User: The target is a DUF3006 domain-containing protein from Thermotogota, possibly just one domain of it, and the binder is a nanobody.

Target sequence: MSDCEKLLEKIAERFGCKVWVCEKIGKRISHIPGLKAGEERFLPPMVGFEDEKYVVFVQADEMSDQLKDMCEKVIECVRSDRKDRTPPRKGDS

Starting nanobody: QLQLVETGGGLVKPGGSLRLSCVVSGFSISDYDMAWVRQAPGKELEWVSTIDSDTGNKYYEDSVRGRFTISTDNAKNTLYLQMSSLKPEDTAVYYCARLFYDDNTGRYLANPWGQGTQVTVSS

This is the structural model for those sequences.
């Protein structure tokens, strides 16, 4: 289980919410496989945090500042993890 | 701190006009499709109009076509709905929303939403 997935599970447990991460592709969004935690809630999704590449959705009773802060940390984690996955550039190409 | 704030609603007689405004902060409306939706008392949400940010194309629900005009002012990051020839059936809370196309469901997801502005068309 990745560090980002562990963070999502902590959020879901601490706040009693469902949380998941999508990648933005222009005006489209796509769920990043494995980046979700918590039980389905019958609540409209809210944006916990987003940047130019990613959005964290949450189904929770309320969006506290603490929850927003942790969603921001999820994005930071995802950015770091995706940078590490970038194949090494060929030095001379 | 994404925020959409609708204003411009009110009480108007049938045949009247209103212009709704939606001031957006936290994202650029030129990067997304934007929509107006409405909810009449005791009814489900109804899509009203969408503007495509890439093409500028405007789309309308059949019952408002020819009476309502969606538009944007990108410099003010503001979405508008010009409503004319208002009917009692147009009475509703009007919301603006940002649209994502969700690849996983094949449907639009409206997020975020504003708090809405009440439009009442009555004698």
């Amino acid at each position: 289980m990745s560090d980002c997935e562990k963070l999502l599970e902590k959020i879901a447990e601490r706040f009693g919410c469902k949380v998941w991460v999508c990648e933005k592709i222009g005006k489209r969004i796509s769920h990043i496989p494995g980046l979700k935690a918590g039980e389905e809630r019958f609540l409209p999704p809210m944006v916990g945090f987003e940047d130019e590449k990613y959005v964290v959705f949450v189904q929770a009773d309320e969006m506290s500042d603490q929850l927003k802060d942790m969603c921001e940390k999820v994005i930071e984690c995802v950015r770091s993890d995706r940078k590490d996955r970038t194949p090494p550039r060929k030095g001379d190409s | 701190q994404l925020q959409l704030v609708e204003t411009g609603g009110g009480l108007v007689k049938p045949g009247g006009s209103l212009r709704l405004s939606c001031v957006v902060s936290g994202f650029s409306i030129s990067d997304y499709d934007m929509a107006w939706v409405r909810q009449a008392p005791g009814k489900e949400l109804e899509w009203v109009s969408t503007i495509d940010s890439d093409t500028g194309n405007k789309y309308y629900e059949d019952s408002v076509r020819g009476r309502f005009t969606i538009s944007t002012d990108n410099a003010k990051n503001t979405l508008y709905l010009q409503m004319s020839s208002l009917k009692p059936e147009d009475t509703a809370v009007y919301y603006c929303a940002r649209l994502f196309y969700d690849d996983n469901t094949g449907r639009y997801l409206a997020n975020p939403w504003g708090q809405g502005t009440q439009v009442t068309v009555s004698s």

What is the site like?

Expert: It lies mostly on strands and mixes charged target residues (Lys24, Lys27, Arg28, Glu50) with nonpolar ones (Ile29, Pro45, Val47, Phe57). All structures and outcomes here are computed predictions, so real binding may differ. Numbering is sequential along each chain, without an antibody scheme, and mutations are always in the binder.

User: The first candidate has phenylalanine in place of Arg98 and tyrosine in place of Asp103. These CDR3 residues form salt bridges with the target's Glu50 and Arg28, respectively. What happens?

Expert: It is predicted to bind far more weakly than the start, with no reliable placement on the target. Losing both charge pairs is a plausible cause, though their effects cannot be separated.

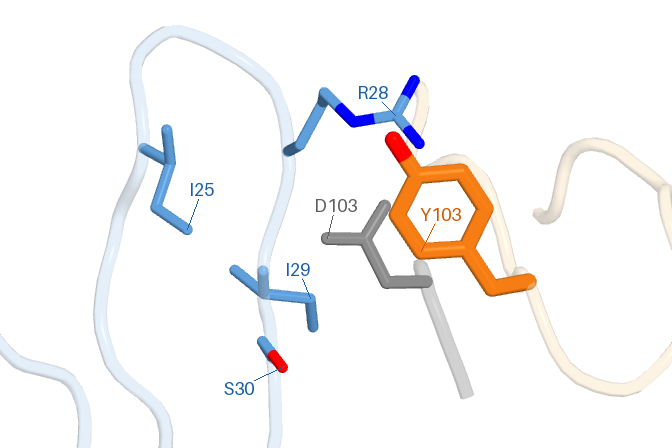
Tyrosine (new, orange) in place of Asp103 (old, gray), overlaid on the earlier pose, with target Ile25, Arg28, Ile29 and Ser30 in blue. Throughout, dashed lines are the polar contacts of just the one model drawn; the text follows the consensus of the predictions, so the two can differ.

User: What about threonine in place of Lys58, a CDR2 residue with no stable target contact?

Expert: Predicted binding is essentially unchanged, so the start remains the running best. Threonine makes no lasting contact either, which probably explains it.

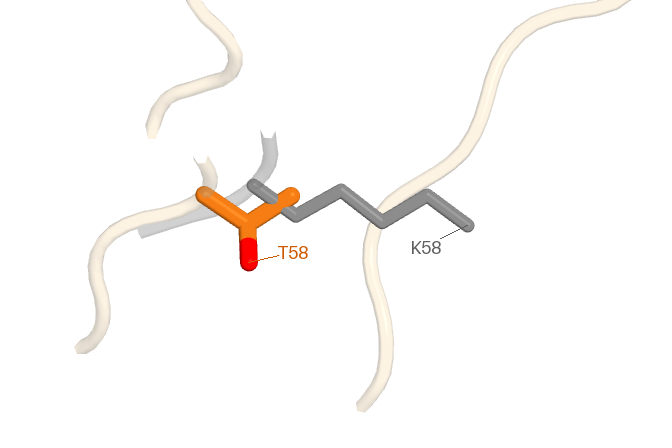
Threonine in place of Lys58, with no target residue nearby.

User: Next come tryptophan in place of Tyr101 and isoleucine in place of Leu109, in CDR3. Tyr101 rests against target Arg28 and pairs its backbone with target Lys27 and Ile29, while Leu109 touches target Pro45 and Phe57.

Expert: The pair is predicted to improve binding and becomes the running best. Both new residues keep the same partners, so the contacts alone don't explain the gain. A broader ring or a differently branched chain may fit more snugly.

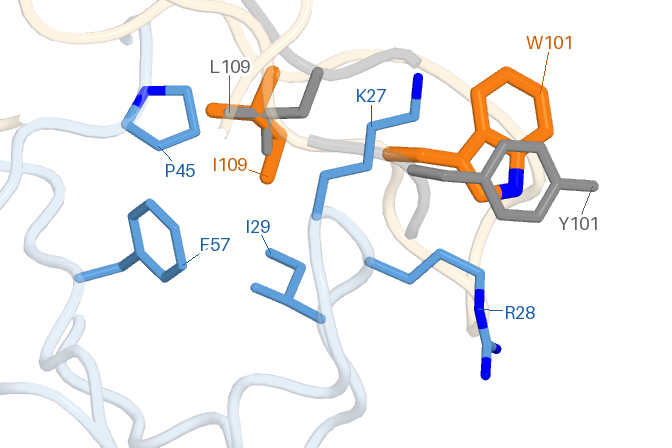
Tryptophan at 101 and isoleucine at 109, with target Lys27, Arg28, Ile29, Pro45 and Phe57.

User: And glycine in place of Asp102, which lies against the target's Ile29?

Expert: The modelled interaction gets much weaker, and no dependable pose emerges. Glycine removes the side chain and adds flexibility, which may unsettle the stretch of CDR3 that pairs with the target's backbone.

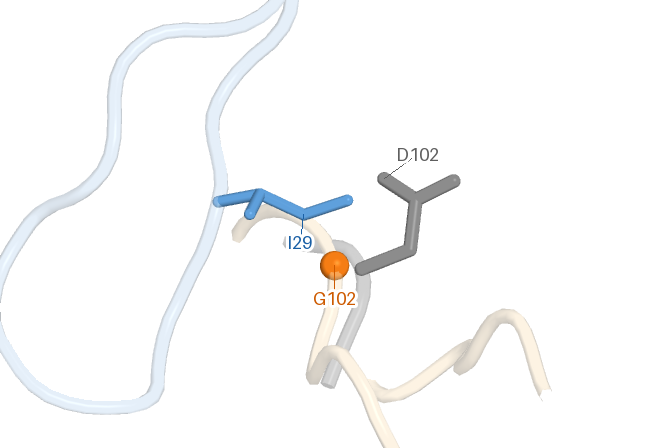
Glycine in place of Asp102, beside target Ile29.

User: How does tryptophan do in place of Ile109, which touches target Pro45 and Phe57?

Expert: It underperforms badly in silico, leaving the binding pose unresolved. This patch accommodates leucine and isoleucine, so tryptophan is probably too bulky.

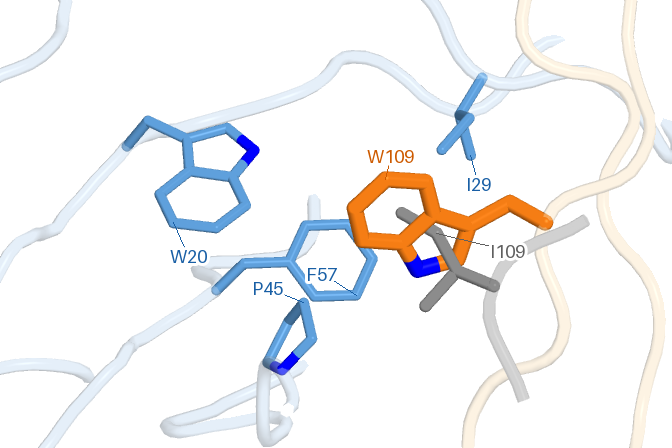
Tryptophan in place of Ile109, with target Trp20, Ile29, Pro45 and Phe57.

User: Another candidate puts leucine in place of both Phe100 and Ile109, and aspartate in place of both Asn104 and Asn111. On the target, Phe100 touches Lys24, Ile29 and Phe57; Ile109 meets Pro45 and Phe57; Asn104 hydrogen-bonds to His31; and Asn111 touches Val47.

Expert: These CDR3 mutations are expected to reduce affinity. Leu100 retains only target Ile29, Leu109 only target Phe57, and Asp111 merely grazes the surface, while Asp104 keeps the old contacts. Thinner nonpolar packing is a likely cause.

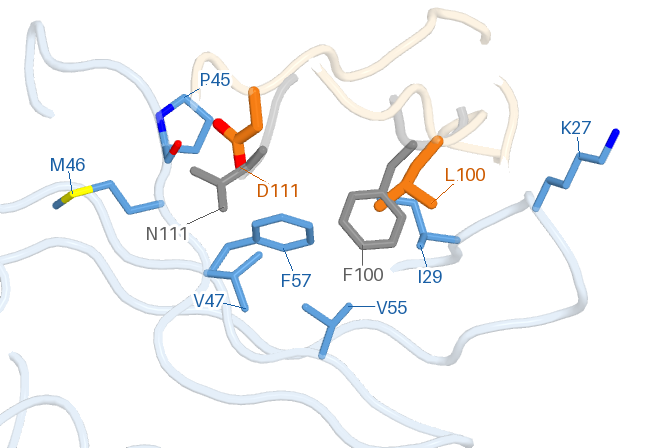
Leucine at 100 and aspartate at 111, near target Ile29, Pro45, Val47 and Phe57.

User: What about tyrosine in place of Asp103 alone? The aspartate forms a salt bridge with target Arg28 and a backbone hydrogen bond with target Ile29.

Expert: This is predicted to impair binding severely, and no convincing complex forms. The single mutation suggests that a large neutral ring cannot stand in for an acid beside that arginine.

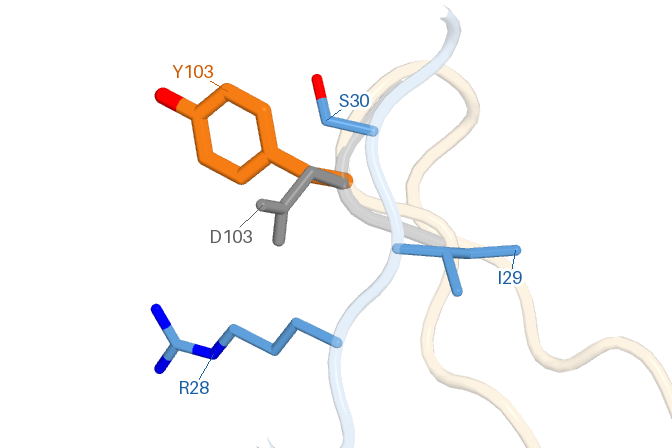
Tyrosine in place of Asp103, with target Arg28, Ile29 and Ser30.

User: Now take arginine in place of Asp52, tyrosine in place of Arg98, lysine in place of Asp102 and leucine in place of Asp103. In that order, the originals meet target Lys27, Glu50, Ile29 and Arg28.

Expert: The candidate is predicted to bind far more weakly and finds no settled position. It removes the binder's side of several salt bridges and brings positive charge toward target Lys27 and Arg28, so repulsion may contribute.

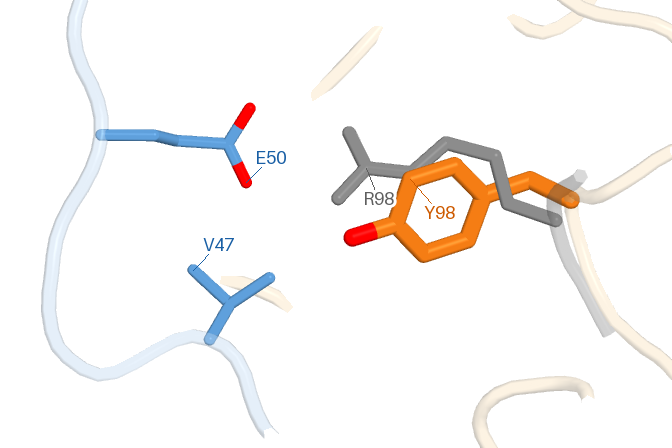
Tyrosine in place of Arg98, overlaid on the earlier pose near target Val47 and Glu50.

User: In CDR1, what does tyrosine do in place of Asp33, which forms a salt bridge with target Lys27?

Expert: It is expected to enhance affinity and joins the running best. Tyr33 lies against Lys27 without the salt bridge. The binder's Ser30 gains a backbone hydrogen bond to that lysine, while Trp101 loses its own. The ring may suit the lysine's hydrocarbon stem, with binder Asp52 and Asp54 still balancing the charge.

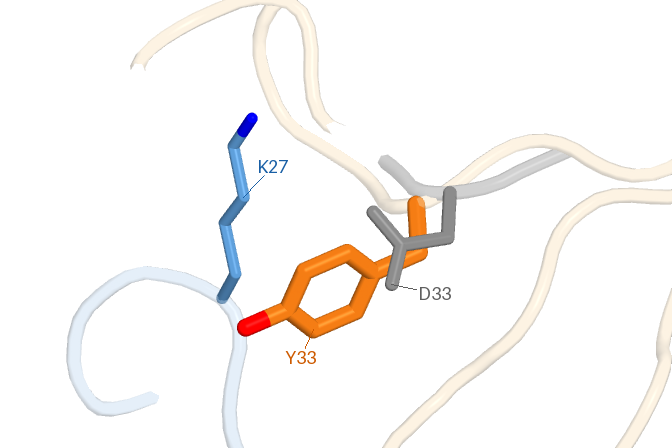
Tyrosine in place of Asp33, beside target Lys27.

User: Next are valine in place of both the binder's Ile29 and Asp102, glutamate in place of Asp103, and aspartate in place of Asn111. The first, in CDR1, has no stable contact; the others touch target Ile29, Arg28 and Val47, respectively.

Expert: The modelled interaction gets stronger, and all four mutations carry forward. Val29 stays out of contact, while Val102 and Glu103 preserve the earlier interactions. Asp111 touches target Met46 and Val47 and hydrogen-bonds to the latter's backbone. Binder Arg98 no longer sits near the like charge of target Lys24, though Asn104 loses its bond to target His31. Valine may better match its nonpolar partner, but no single mutation can take the credit.

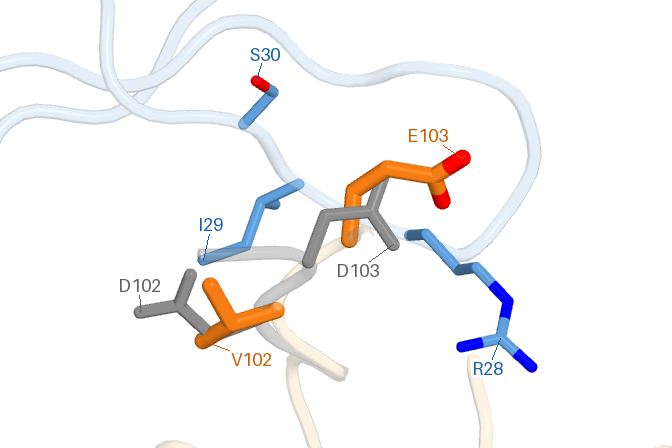
Valine at 102 and glutamate at 103, with target Arg28, Ile29 and Ser30.

User: And lysine in place of Gly106, a CDR3 residue without a consistent target contact?

Expert: It performs about equally in silico and is not kept. The lysine finds no steady partner. Binder Asn104 gains hydrogen bonds to target Ser30 and His31, without evident benefit.

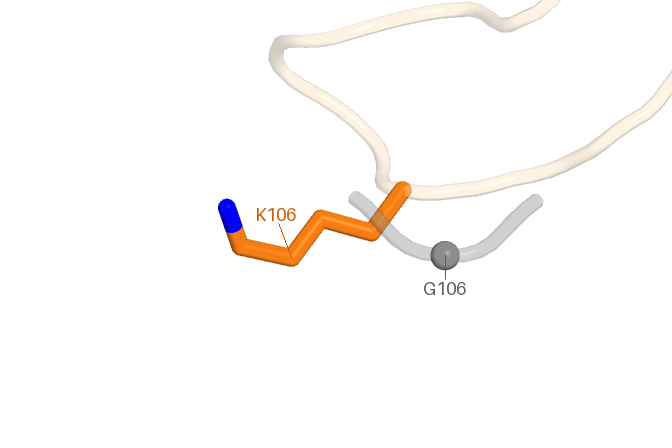
Lysine in place of Gly106, with no target residue close enough to show.

User: On this running best, what about threonine in place of Lys58, which still has no regular target partner?

Expert: Predicted binding again holds level, and lysine stays. Threonine also remains out of contact, so the position seems peripheral.

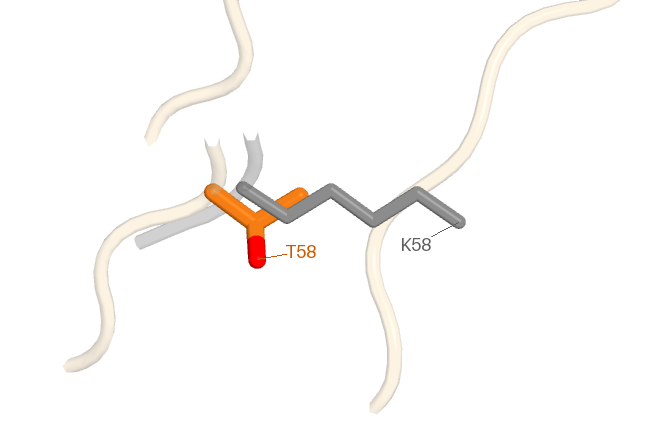
Threonine in place of Lys58, with no target residue in range.

User: Consider tyrosine in place of Asp31, phenylalanine in place of Tyr32, serine in place of Asp54 and leucine in place of Trp101. On the target, Asp31 brushes Lys27, Tyr32 hydrogen-bonds to Lys24 and Glu50, Asp54 pairs with Lys27's charge, and Trp101 contacts Arg28 and Ile29.

Expert: The set is expected to reduce affinity sharply, with no trustworthy pose to inspect. Losing the hydroxyl at 32, the acid at 54 or the ring at 101 could each matter.

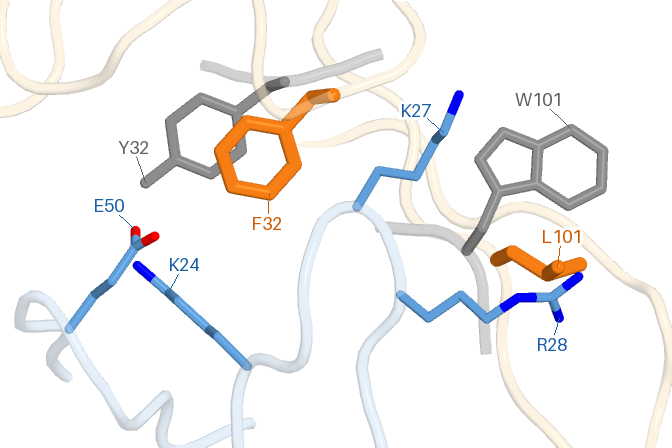
Leucine at 101 and phenylalanine at 32, with target Lys24, Lys27, Arg28 and Glu50.

User: What of tryptophan in place of both Tyr32 and Glu103, glutamate in place of Asp54, and methionine in place of Ile109? Tyr32 bonds to target Lys24 and Glu50, the acids pair with target Arg28 and Lys27, and Ile109 covers target Pro45 and Phe57.

Expert: This underperforms by a wide margin in silico, and its placement is uncertain. A lost salt bridge at 103 would fit the earlier tyrosine result, although the other mutations may contribute.

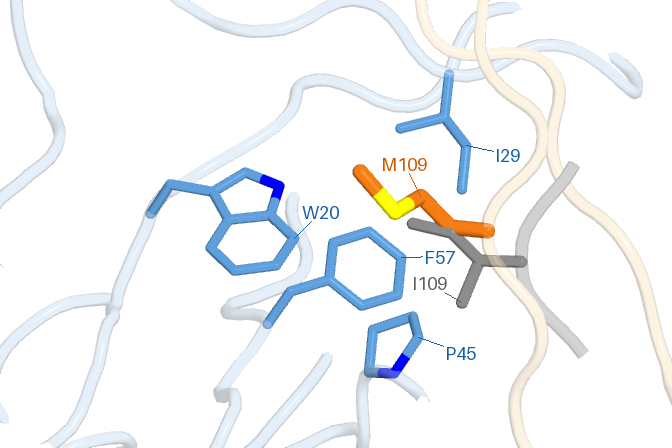
Methionine in place of Ile109, with target Trp20, Ile29, Pro45 and Phe57.

User: How about asparagine in place of Glu103, the partner of target Arg28, with glutamate in place of Ile109, which sits on target Pro45 and Phe57?

Expert: Together they are predicted to impair binding greatly, and no clear arrangement emerges. One removes a paired charge and the other puts a charge on a nonpolar patch; either could be costly.

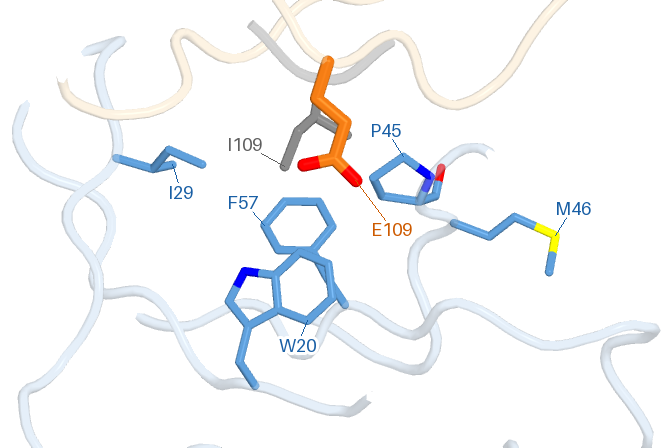
Glutamate in place of Ile109, overlaid on the earlier pose near target Trp20, Pro45 and Phe57.

User: Next are glycine in place of Tyr32, phenylalanine in place of Tyr33, proline in place of Ser53 and tryptophan in place of Phe100. On the target, Tyr32 bonds to Lys24 and Glu50, Tyr33 touches Lys27, Ser53 skims it, and Phe100 contacts Ile29, Val47 and Phe57.

Expert: The modelled interaction gets far weaker. Trp100 additionally reaches target Lys24, Glu50 and Val55, and Phe33 and Pro53 both lie against target Lys27. However, Gly32 lacks the tyrosine's hydrogen bonds, binder Asp52 loses its salt bridge, and binder Arg98 again nears target Lys24. Broader packing apparently cannot offset these polar costs.

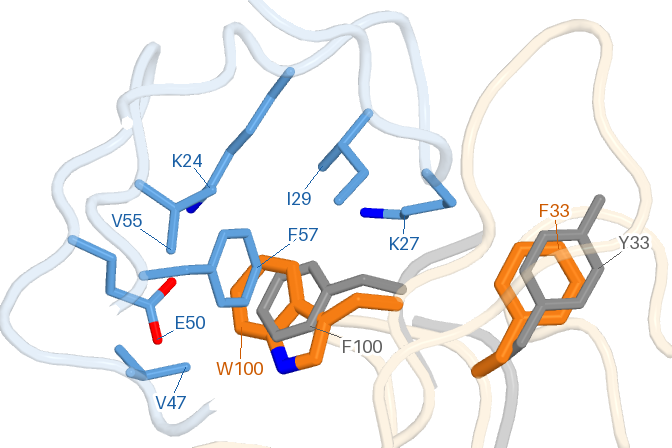
Tryptophan at 100 and phenylalanine at 33, near target Lys24, Lys27, Ile29, Val47 and Phe57.

User: And arginine in place of Tyr32, the hydrogen-bond partner of target Lys24 and Glu50?

Expert: It is predicted to bind more weakly, so tyrosine stays. Arg32 instead bonds to the backbone of target Gly26 and Lys27 and leans on that lysine. Tyrosine's hydroxyl can both donate and accept hydrogen bonds, which probably suits its oppositely charged partners better.

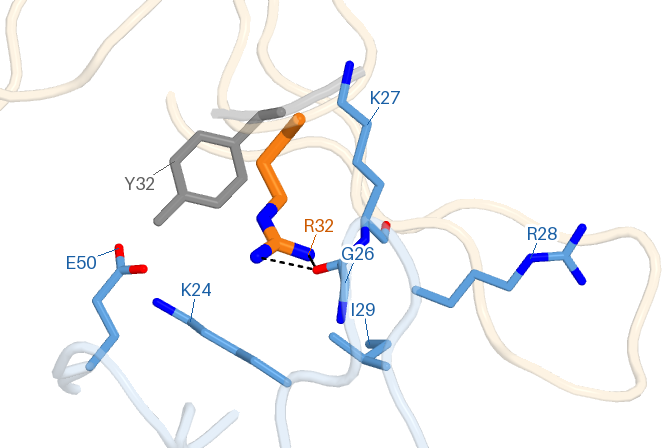
Arginine in place of Tyr32, near target Lys24, Gly26, Lys27 and Glu50.

User: Which design is best overall?

Expert: The one carrying Val29, Tyr33, Trp101, Val102, Glu103, Ile109 and Asp111. It is predicted to bind far more tightly than the start, though confidence in its interface is only moderate.

Final sequence: QLQLVETGGGLVKPGGSLRLSCVVSGFSVSDYYMAWVRQAPGKELEWVSTIDSDTGNKYYEDSVRGRFTISTDNAKNTLYLQMSSLKPEDTAVYYCARLFWVENTGRYIADPWGQGTQVTVSS

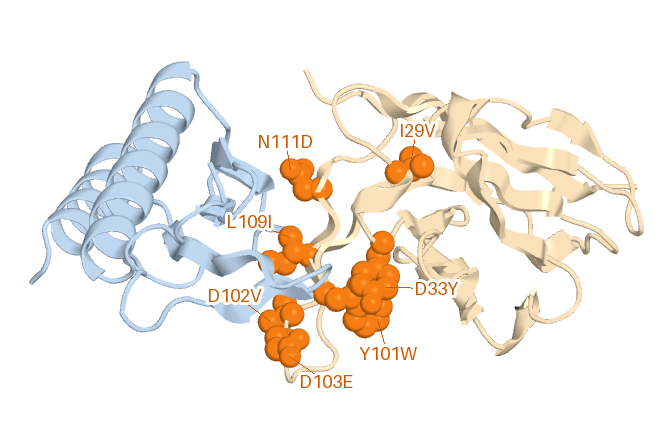
The final complex, with the target pale blue, the binder pale orange and side chains that differ from the start as orange spheres.

User: What does this target want from a binder?

Expert: The predictions favor a CDR3 whose backbone at 101 and 103 pairs with target Ile29, with an aromatic ring at 101 and an acid at 103 against target Arg28. For the nonpolar surface they favor phenylalanine at 100, valine at 102 and a medium branched side chain at 109, with Asp111 reaching the backbone of target Val47.

Around target Lys27, they favor binder Tyr33 alongside aspartates at 52 and 54. Binder Tyr32 links target Lys24 and Glu50, and binder Arg98 pairs with that glutamate. Many of these preferences rest on grouped mutations and are tentative.

The clearest things to avoid, each predicted to weaken binding by itself, are glycine at 102, tyrosine at 103, tryptophan at 109 and arginine at 32. Grouped results also argue against positive charge facing target Lys27 and Arg28, and against charge at binder position 109.